# Minibinder variants against a Vibrio Smr domain-containing protein

The target is an Smr domain-containing protein from Vibrio.

Target sequence, possibly a single domain of the protein: MLLESIRAATYEPAIRFKTDVTEARQRVVDFAIAEVRKKAEQGETVTVLTLDHIVNARYRLVDWLRSYFIKEGFSFSVSSTPERVTVIIRW

Starting binder sequence: NSPRTRFRIRVIKSIIRLIARLPGKYKELKELRPKYGEKARRLRRFEERGEDETEGGREAQREVRYWRSKVHNVESEIIQIFFLIILNLPLL

Structure prediction before any mutation:
Amino acid sequence: MLLESIRAATYEPAIRFKTDVTEARQRVVDFAIAEVRKKAEQGETVTVLTLDHIVNARYRLVDWLRSYFIKEGFSFSVSSTPERVTVIIRW
Amino acid sequence: NSPRTRFRIRVIKSIIRLIARLPGKYKELKELRPKYGEKARRLRRFEERGEDETEGGREAQREVRYWRSKVHNVESEIIQIFFLIILNLPLL
Repeated sequence: MLLESIRAATYEPAIRFKTDVTEARQRVVDFAIAEVRKKAEQGETVTVLTLDHIVNARYRLVDWLRSYFIKEGFSFSVSSTPERVTVIIRW
Repeated sequence: NSPRTRFRIRVIKSIIRLIARLPGKYKELKELRPKYGEKARRLRRFEERGEDETEGGREAQREVRYWRSKVHNVESEIIQIFFLIILNLPLL
């Protein structure tokens, strides 16, 4: 069901492409917020997320996350290796 | 051999690397969950005796928080791996 839905979205024309980018960015921000809340409930002040380079480049995820969390007052840093991009969010 | 084919191969390799991380994470959970369960039962015994505000009860609370956090961290990593796989699928 989920896989079929994802494939249908990628098969469709450019309108679905723009919708998929917006949705992916929103999903990543929502996921990051949930991770921040979970860490806060555990008494921690840092959350670390990993992204692969492909999805980061495709959706510009680091830039989108940085824009959101800096605007919300968090500390935001990025570390990169050849294998992945690591986002560090502190409060 | 085309640029599009090379890109698709990179996407497939990324998905394979993500999937390859899962067995180790599940092994970590298999080792961590029993430790959390043990500490949770110990705390429950202090609470049943009304001793949760003693030094022993506070130590039991700290241990539960520590092991719960360890379990939750691994669970989050697994969810992140699946999330990244899903984000890669449309790029094929």

All structures and binding outcomes here are computed predictions, not experimental measurements.

## 1. L87F

L87F puts an aromatic ring on binder helix 2, where leucine rests against target A24 and V55. Against the parent, here the starting design, the replacement is predicted to give a poorer binder. The candidate cannot be placed reliably on the target, so contacts do not explain the decline. L87 stays.

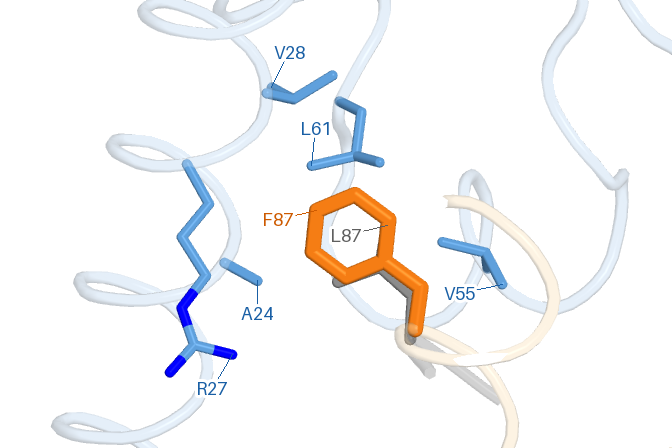
L87F with target A24, R27, V28, V55 and L61, showing the old side chain in gray, the new one in orange and target residues in blue. Here and below, any dashes link polar atoms that lie close in one sampled model; some don't hold up in repeat predictions, and the text doesn't count them.

## 2. V11L and H72R

V11L enlarges a helix 1 residue that touches target I54, while H72R replaces a helix 2 histidine hydrogen-bonded to target Q42. If both go ahead, the parent is expected to remain the better binder by far. The modelled binding arrangement is too uncertain to interpret, and the two effects cannot be separated. Neither replacement is kept.

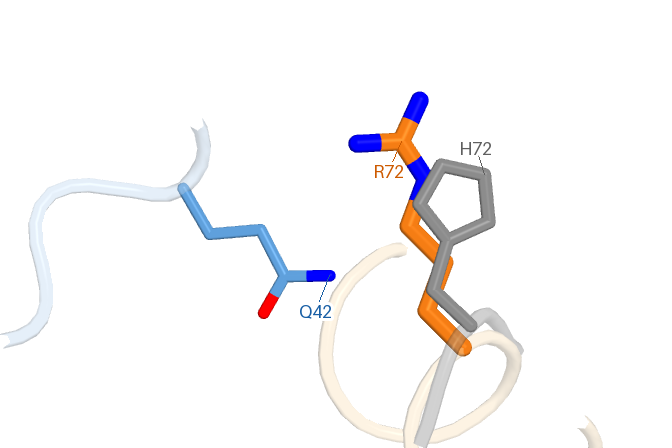
H72R beside target Q42.

## 3. V11D

V11D swaps the binder valine against target I54 for a negatively charged aspartate. According to the prediction, this candidate binds far worse than the parent, and it is dropped. No dependable placement emerges. A charge plausibly suits the nonpolar I54 poorly, but that is an inference from chemistry alone.

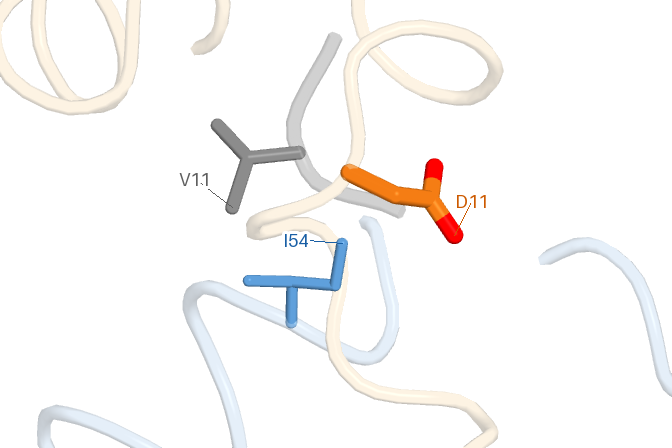
V11D laid onto the parent's pose, with target I54.

## 4. R21L and N88L

R21L removes a helix 1 arginine near the similarly charged target R84. N88L replaces a helix 2 asparagine that hydrogen-bonds to target D52 and touches V55. Predicted affinity improves over the parent, and this candidate becomes the new parent.

Binder L21 makes no lasting target contact, while L88 lies against target D52, I54 and V55. Binder H72 also gains packing against target Q42. Less charge repulsion and better nonpolar coverage are both plausible causes, but neither replacement is tested alone.

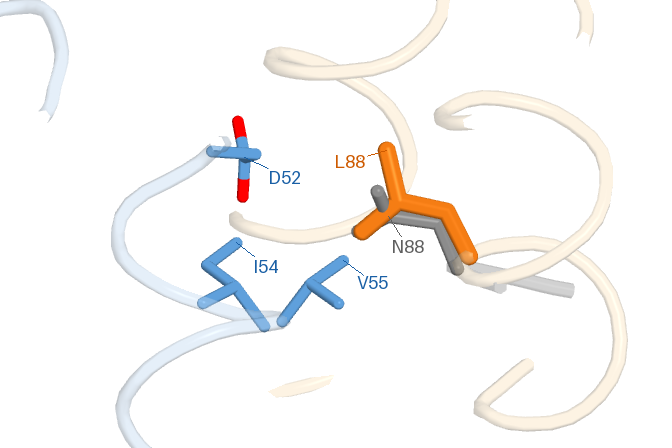
N88L with target D52, I54 and V55.

## 5. S14T

S14T adds a methyl group to the helix 1 serine that hydrogen-bonds to target D52. Compared with the parent, the result is predicted to be a poorer binder, so S14 stays.

The threonine only grazes target D52 and I54. Binder L88 loses its contact with D52, and binder S69 loses its hydrogen bond to target E44. The branched side chain may be unable to aim its hydroxyl as serine does.

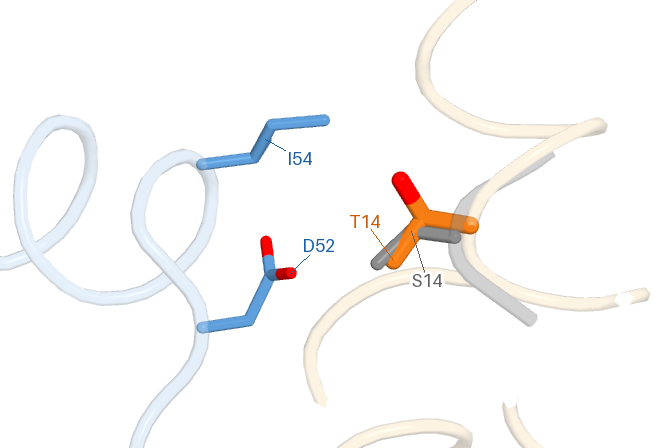
S14T with target D52 and I54.

## 6. I86E

I86E places an acidic side chain on helix 2, where isoleucine has no consistent contact with the target. With this replacement, the candidate is expected to outperform the parent as a binder, and it is carried forward.

E86 forms a salt bridge with target R27. The likely benefit is that a previously unused position now supplies a complementary charge.

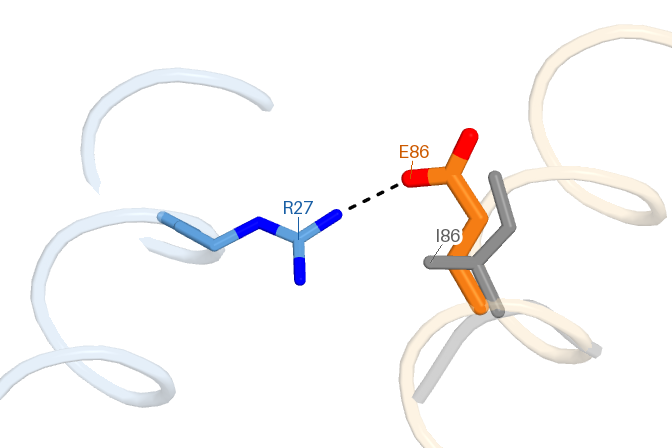
I86E beside target R27.

## 7. I79R

I79R exchanges a helix 2 isoleucine resting on target F31 for arginine. The prediction has this candidate binding far better than the parent, and it takes over as parent.

R79 keeps the F31 contact, lies along target K38 and forms a salt bridge with target E35. Arginine's hydrocarbon stem probably preserves the packing while its charged tip reaches the glutamate. These gains appear to outweigh any repulsion from the positive K38.

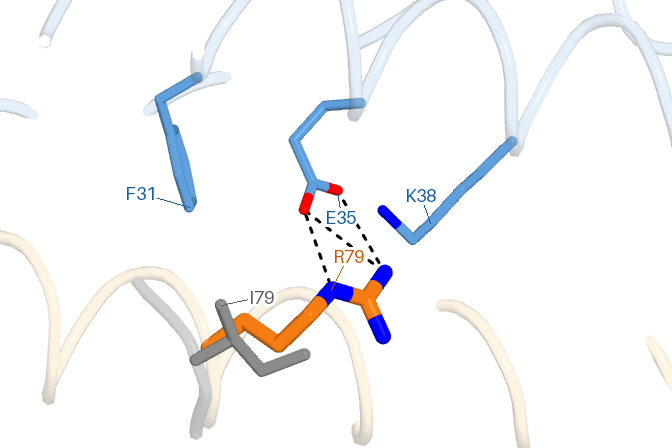
I79R with target F31, E35 and K38.

## 8. R10E and L87V

R10E reverses the charge of a helix 1 residue lying against target I54. L87V shortens the helix 2 leucine that touches target V28 and V55 in this parent. Computed affinity declines, and the parent is retained.

E10 scarcely reaches I54, and V87 keeps V55 but loses V28. Both shorter side chains give up packing, so either or both could be responsible.

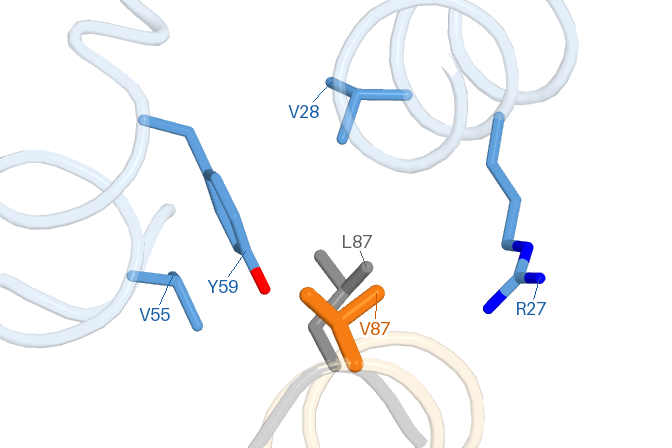
L87V with target R27, V28, V55 and Y59.

## 9. N73E

N73E introduces glutamate where a helix 2 asparagine hydrogen-bonds to target K39. Against the parent, it is predicted to leave binding about the same, and it is not adopted.

Despite their opposite charges, E73 forms no stable pair with K39, and binder S69 loses its hydrogen bond to target E44. These polar contacts may contribute little, perhaps because water competes for them.

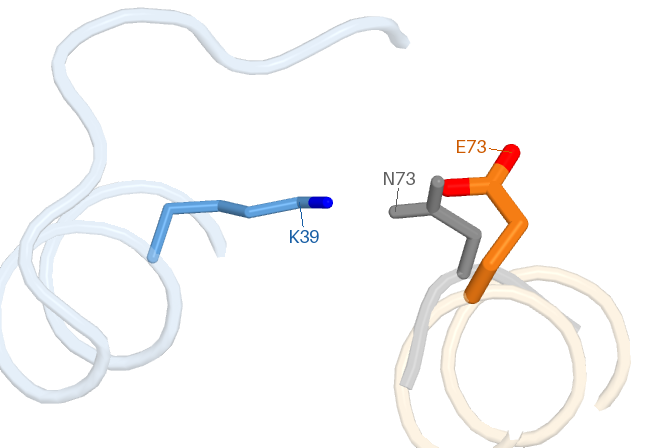
N73E beside target K39.

## 10. F83Y

F83Y adds a hydroxyl to the helix 2 phenylalanine seated against target R27, V28 and F31. If it is made, the parent is predicted to be much the better binder, so F83 stays.

Y83 hydrogen-bonds to the target backbone at R27 and V28 and still touches V28 and F31, but binder E86 loses its salt bridge with R27. Accommodating a polar group here probably disturbs the local fit by more than the new hydrogen bonds repay.

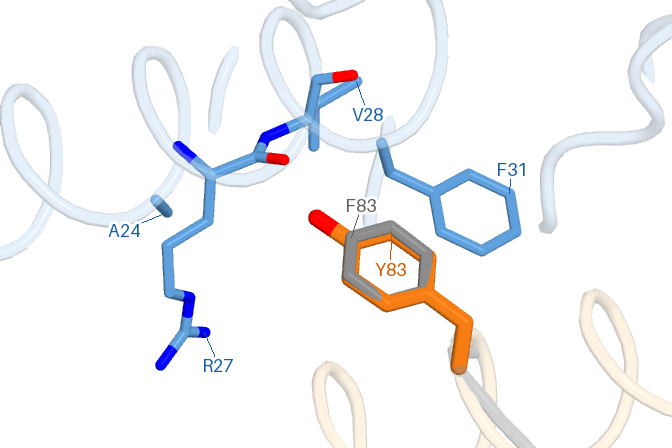
F83Y with target A24, R27, V28 and F31.

## 11. F83L

F83L replaces the same binder ring, against target R27, V28 and F31, with a smaller nonpolar side chain. According to the prediction, this candidate binds about as well as the parent, which is kept.

L83 touches R27 and F31 but not V28, and binder L87 gains a contact with target A24. This suggests that position 83 depends more on a nonpolar fit than on aromaticity.

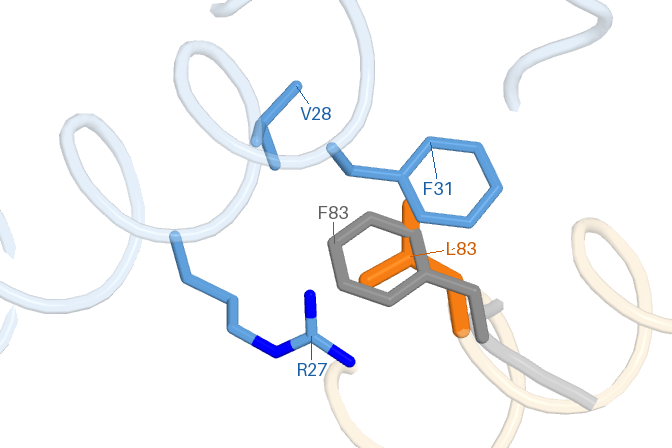
F83L with target R27, V28 and F31.

## 12. F7G

F7G removes a helix 1 side chain that leans on target I54. Modelled affinity shows no real departure from the parent, and the replacement is not carried forward.

G7 has no persistent target contact. The ring seems dispensable, possibly because binder R10, V11 and L88 also cover I54.

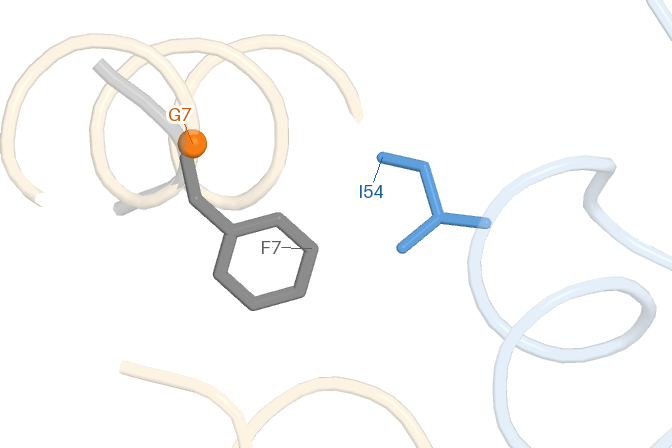
F7G beside target I54.

## 13. V11F and L91Y

V11F enlarges the helix 1 valine against target I54, and L91Y replaces a leucine near the end of helix 2 that touches target R58. Together they are predicted to make a far poorer binder than the parent, and both are discarded.

F11 reaches target I54, R58 and Y59, while Y91 meets target D20 and Y59. Binder F7 shifts from I54 to R58, and binder L87 from target V28 to A24. Binder R17 gains a salt bridge with target D52, but E86 loses its bridge to target R27. The larger rings may push the interface into a less favorable arrangement, though their individual effects are unknown.

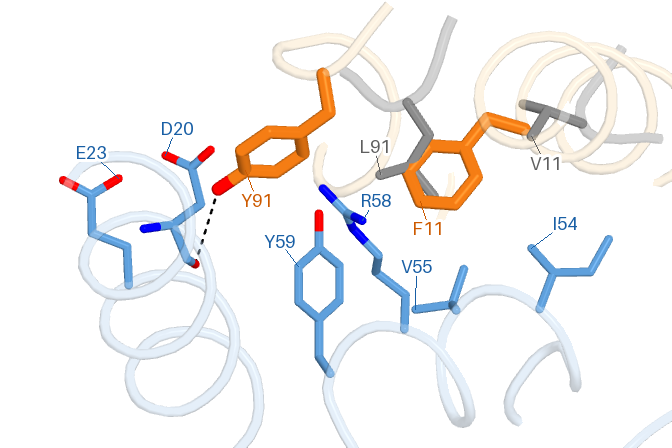
V11F and L91Y with target D20, E23, I54, V55, R58 and Y59.

## 14. S14Y

S14Y puts tyrosine on helix 1 in place of the serine hydrogen-bonded to target D52. If this goes ahead, the parent is expected to be the better binder, so serine is retained.

Y14 lies against target D52 and I54 without the hydrogen bond, and binder L88 loses its D52 contact. Threonine causes these losses too, suggesting that the site suits a small hydroxyl-bearing side chain.

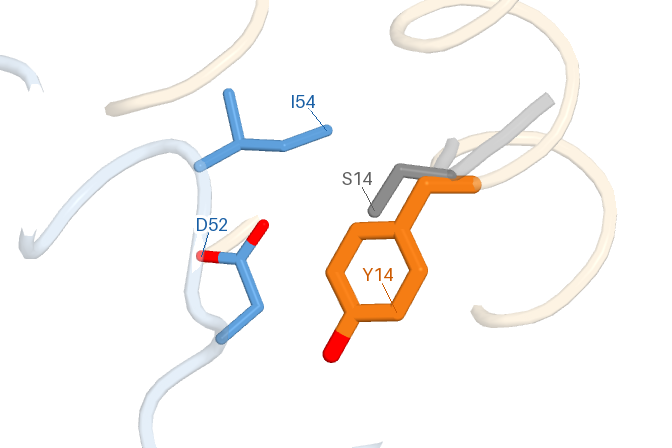
S14Y with target D52 and I54.

## 15. L87Y

L87Y substitutes tyrosine for the helix 2 leucine against target V28 and V55. In the prediction, this candidate binds worse than the parent, and it is set aside.

Y87 hydrogen-bonds to the target backbone at A24 and V28 and touches target A24, R27, V55, Y59 and L61. These broader contacts do not explain the decline. Since phenylalanine also fares worse, an aromatic ring may be too bulky here.

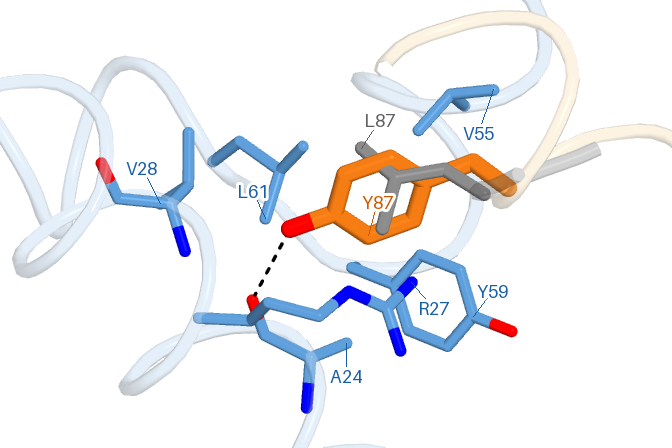
L87Y with target A24, R27, V28, V55, Y59 and L61.

## 16. R79I and F83I

On helix 2, R79I removes the arginine that pairs with target E35 and touches F31 and K38, while F83I replaces the ring against target R27, V28 and F31. Predicted affinity falls below that of the parent, which stands.

I79 retains only F31, and I83 loses V28. Binder S69 switches from target E44 to Q42, binder H72 loses its packing against Q42, and binder N73 loses its hydrogen bond to target K39. Binder R17 gains a salt bridge with target D52. Candidate 7 points to the missing arginine as a likely cost, but F83I is not tested alone.

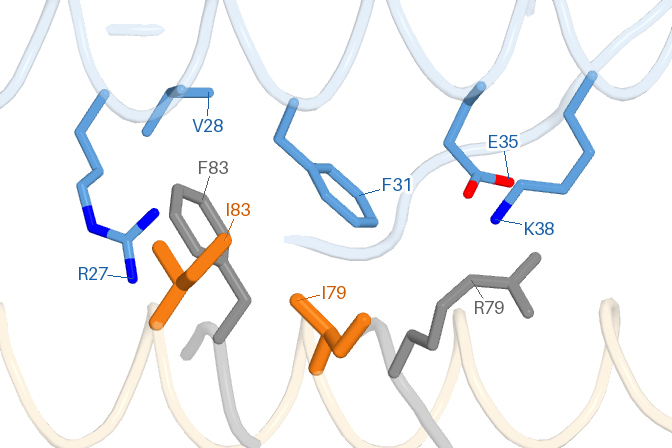
R79I and F83I with target R27, V28, F31, E35 and K38.

## Final design

The best design overall is candidate 7, which carries R21L, I79R, I86E and N88L. It is predicted to bind far better than the starting design, and its interface is modelled with confidence.

Final binder sequence: NSPRTRFRIRVIKSIIRLIALLPGKYKELKELRPKYGEKARRLRRFEERGEDETEGGREAQREVRYWRSKVHNVESEIRQIFFLIELLLPLL

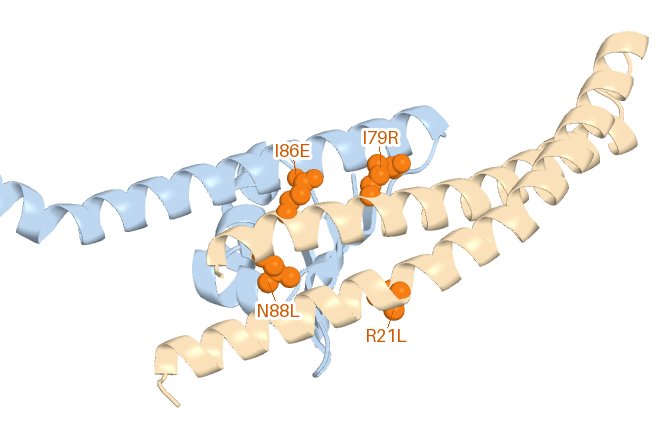
The whole final complex, with the target in pale blue, the binder in pale orange and side chains that differ from the start as orange spheres.

## What this target wants from a binder

The predictions favor nonpolar packing along binder helix 2, supported by complementary charges. Position 83 suits phenylalanine or leucine against target R27 and F31, and position 87 suits leucine against target V28 and V55. Leucine at 88 covers target I54 and V55, although its benefit is seen only together with R21L. Arginine at 79, pairing with target E35, gives the largest predicted gain, and glutamate at 86 adds a pairing with target R27. Binder Q80, which hydrogen-bonds to the target strand backbone, and L84, against target L51, also contribute contacts but are never varied.

On helix 1, the predictions favor small side chains: valine at 11 against target I54, and serine at 14 for the hydrogen bond to target D52. Binder F7 and N73 appear less important.

They argue against aromatic rings at 87, tyrosine at 83, extra bulk at 14 and aspartate at 11. Larger residues at 11 are also suspect, though tested only alongside other replacements. Added contacts do not ensure better predicted binding, especially when they displace existing ones.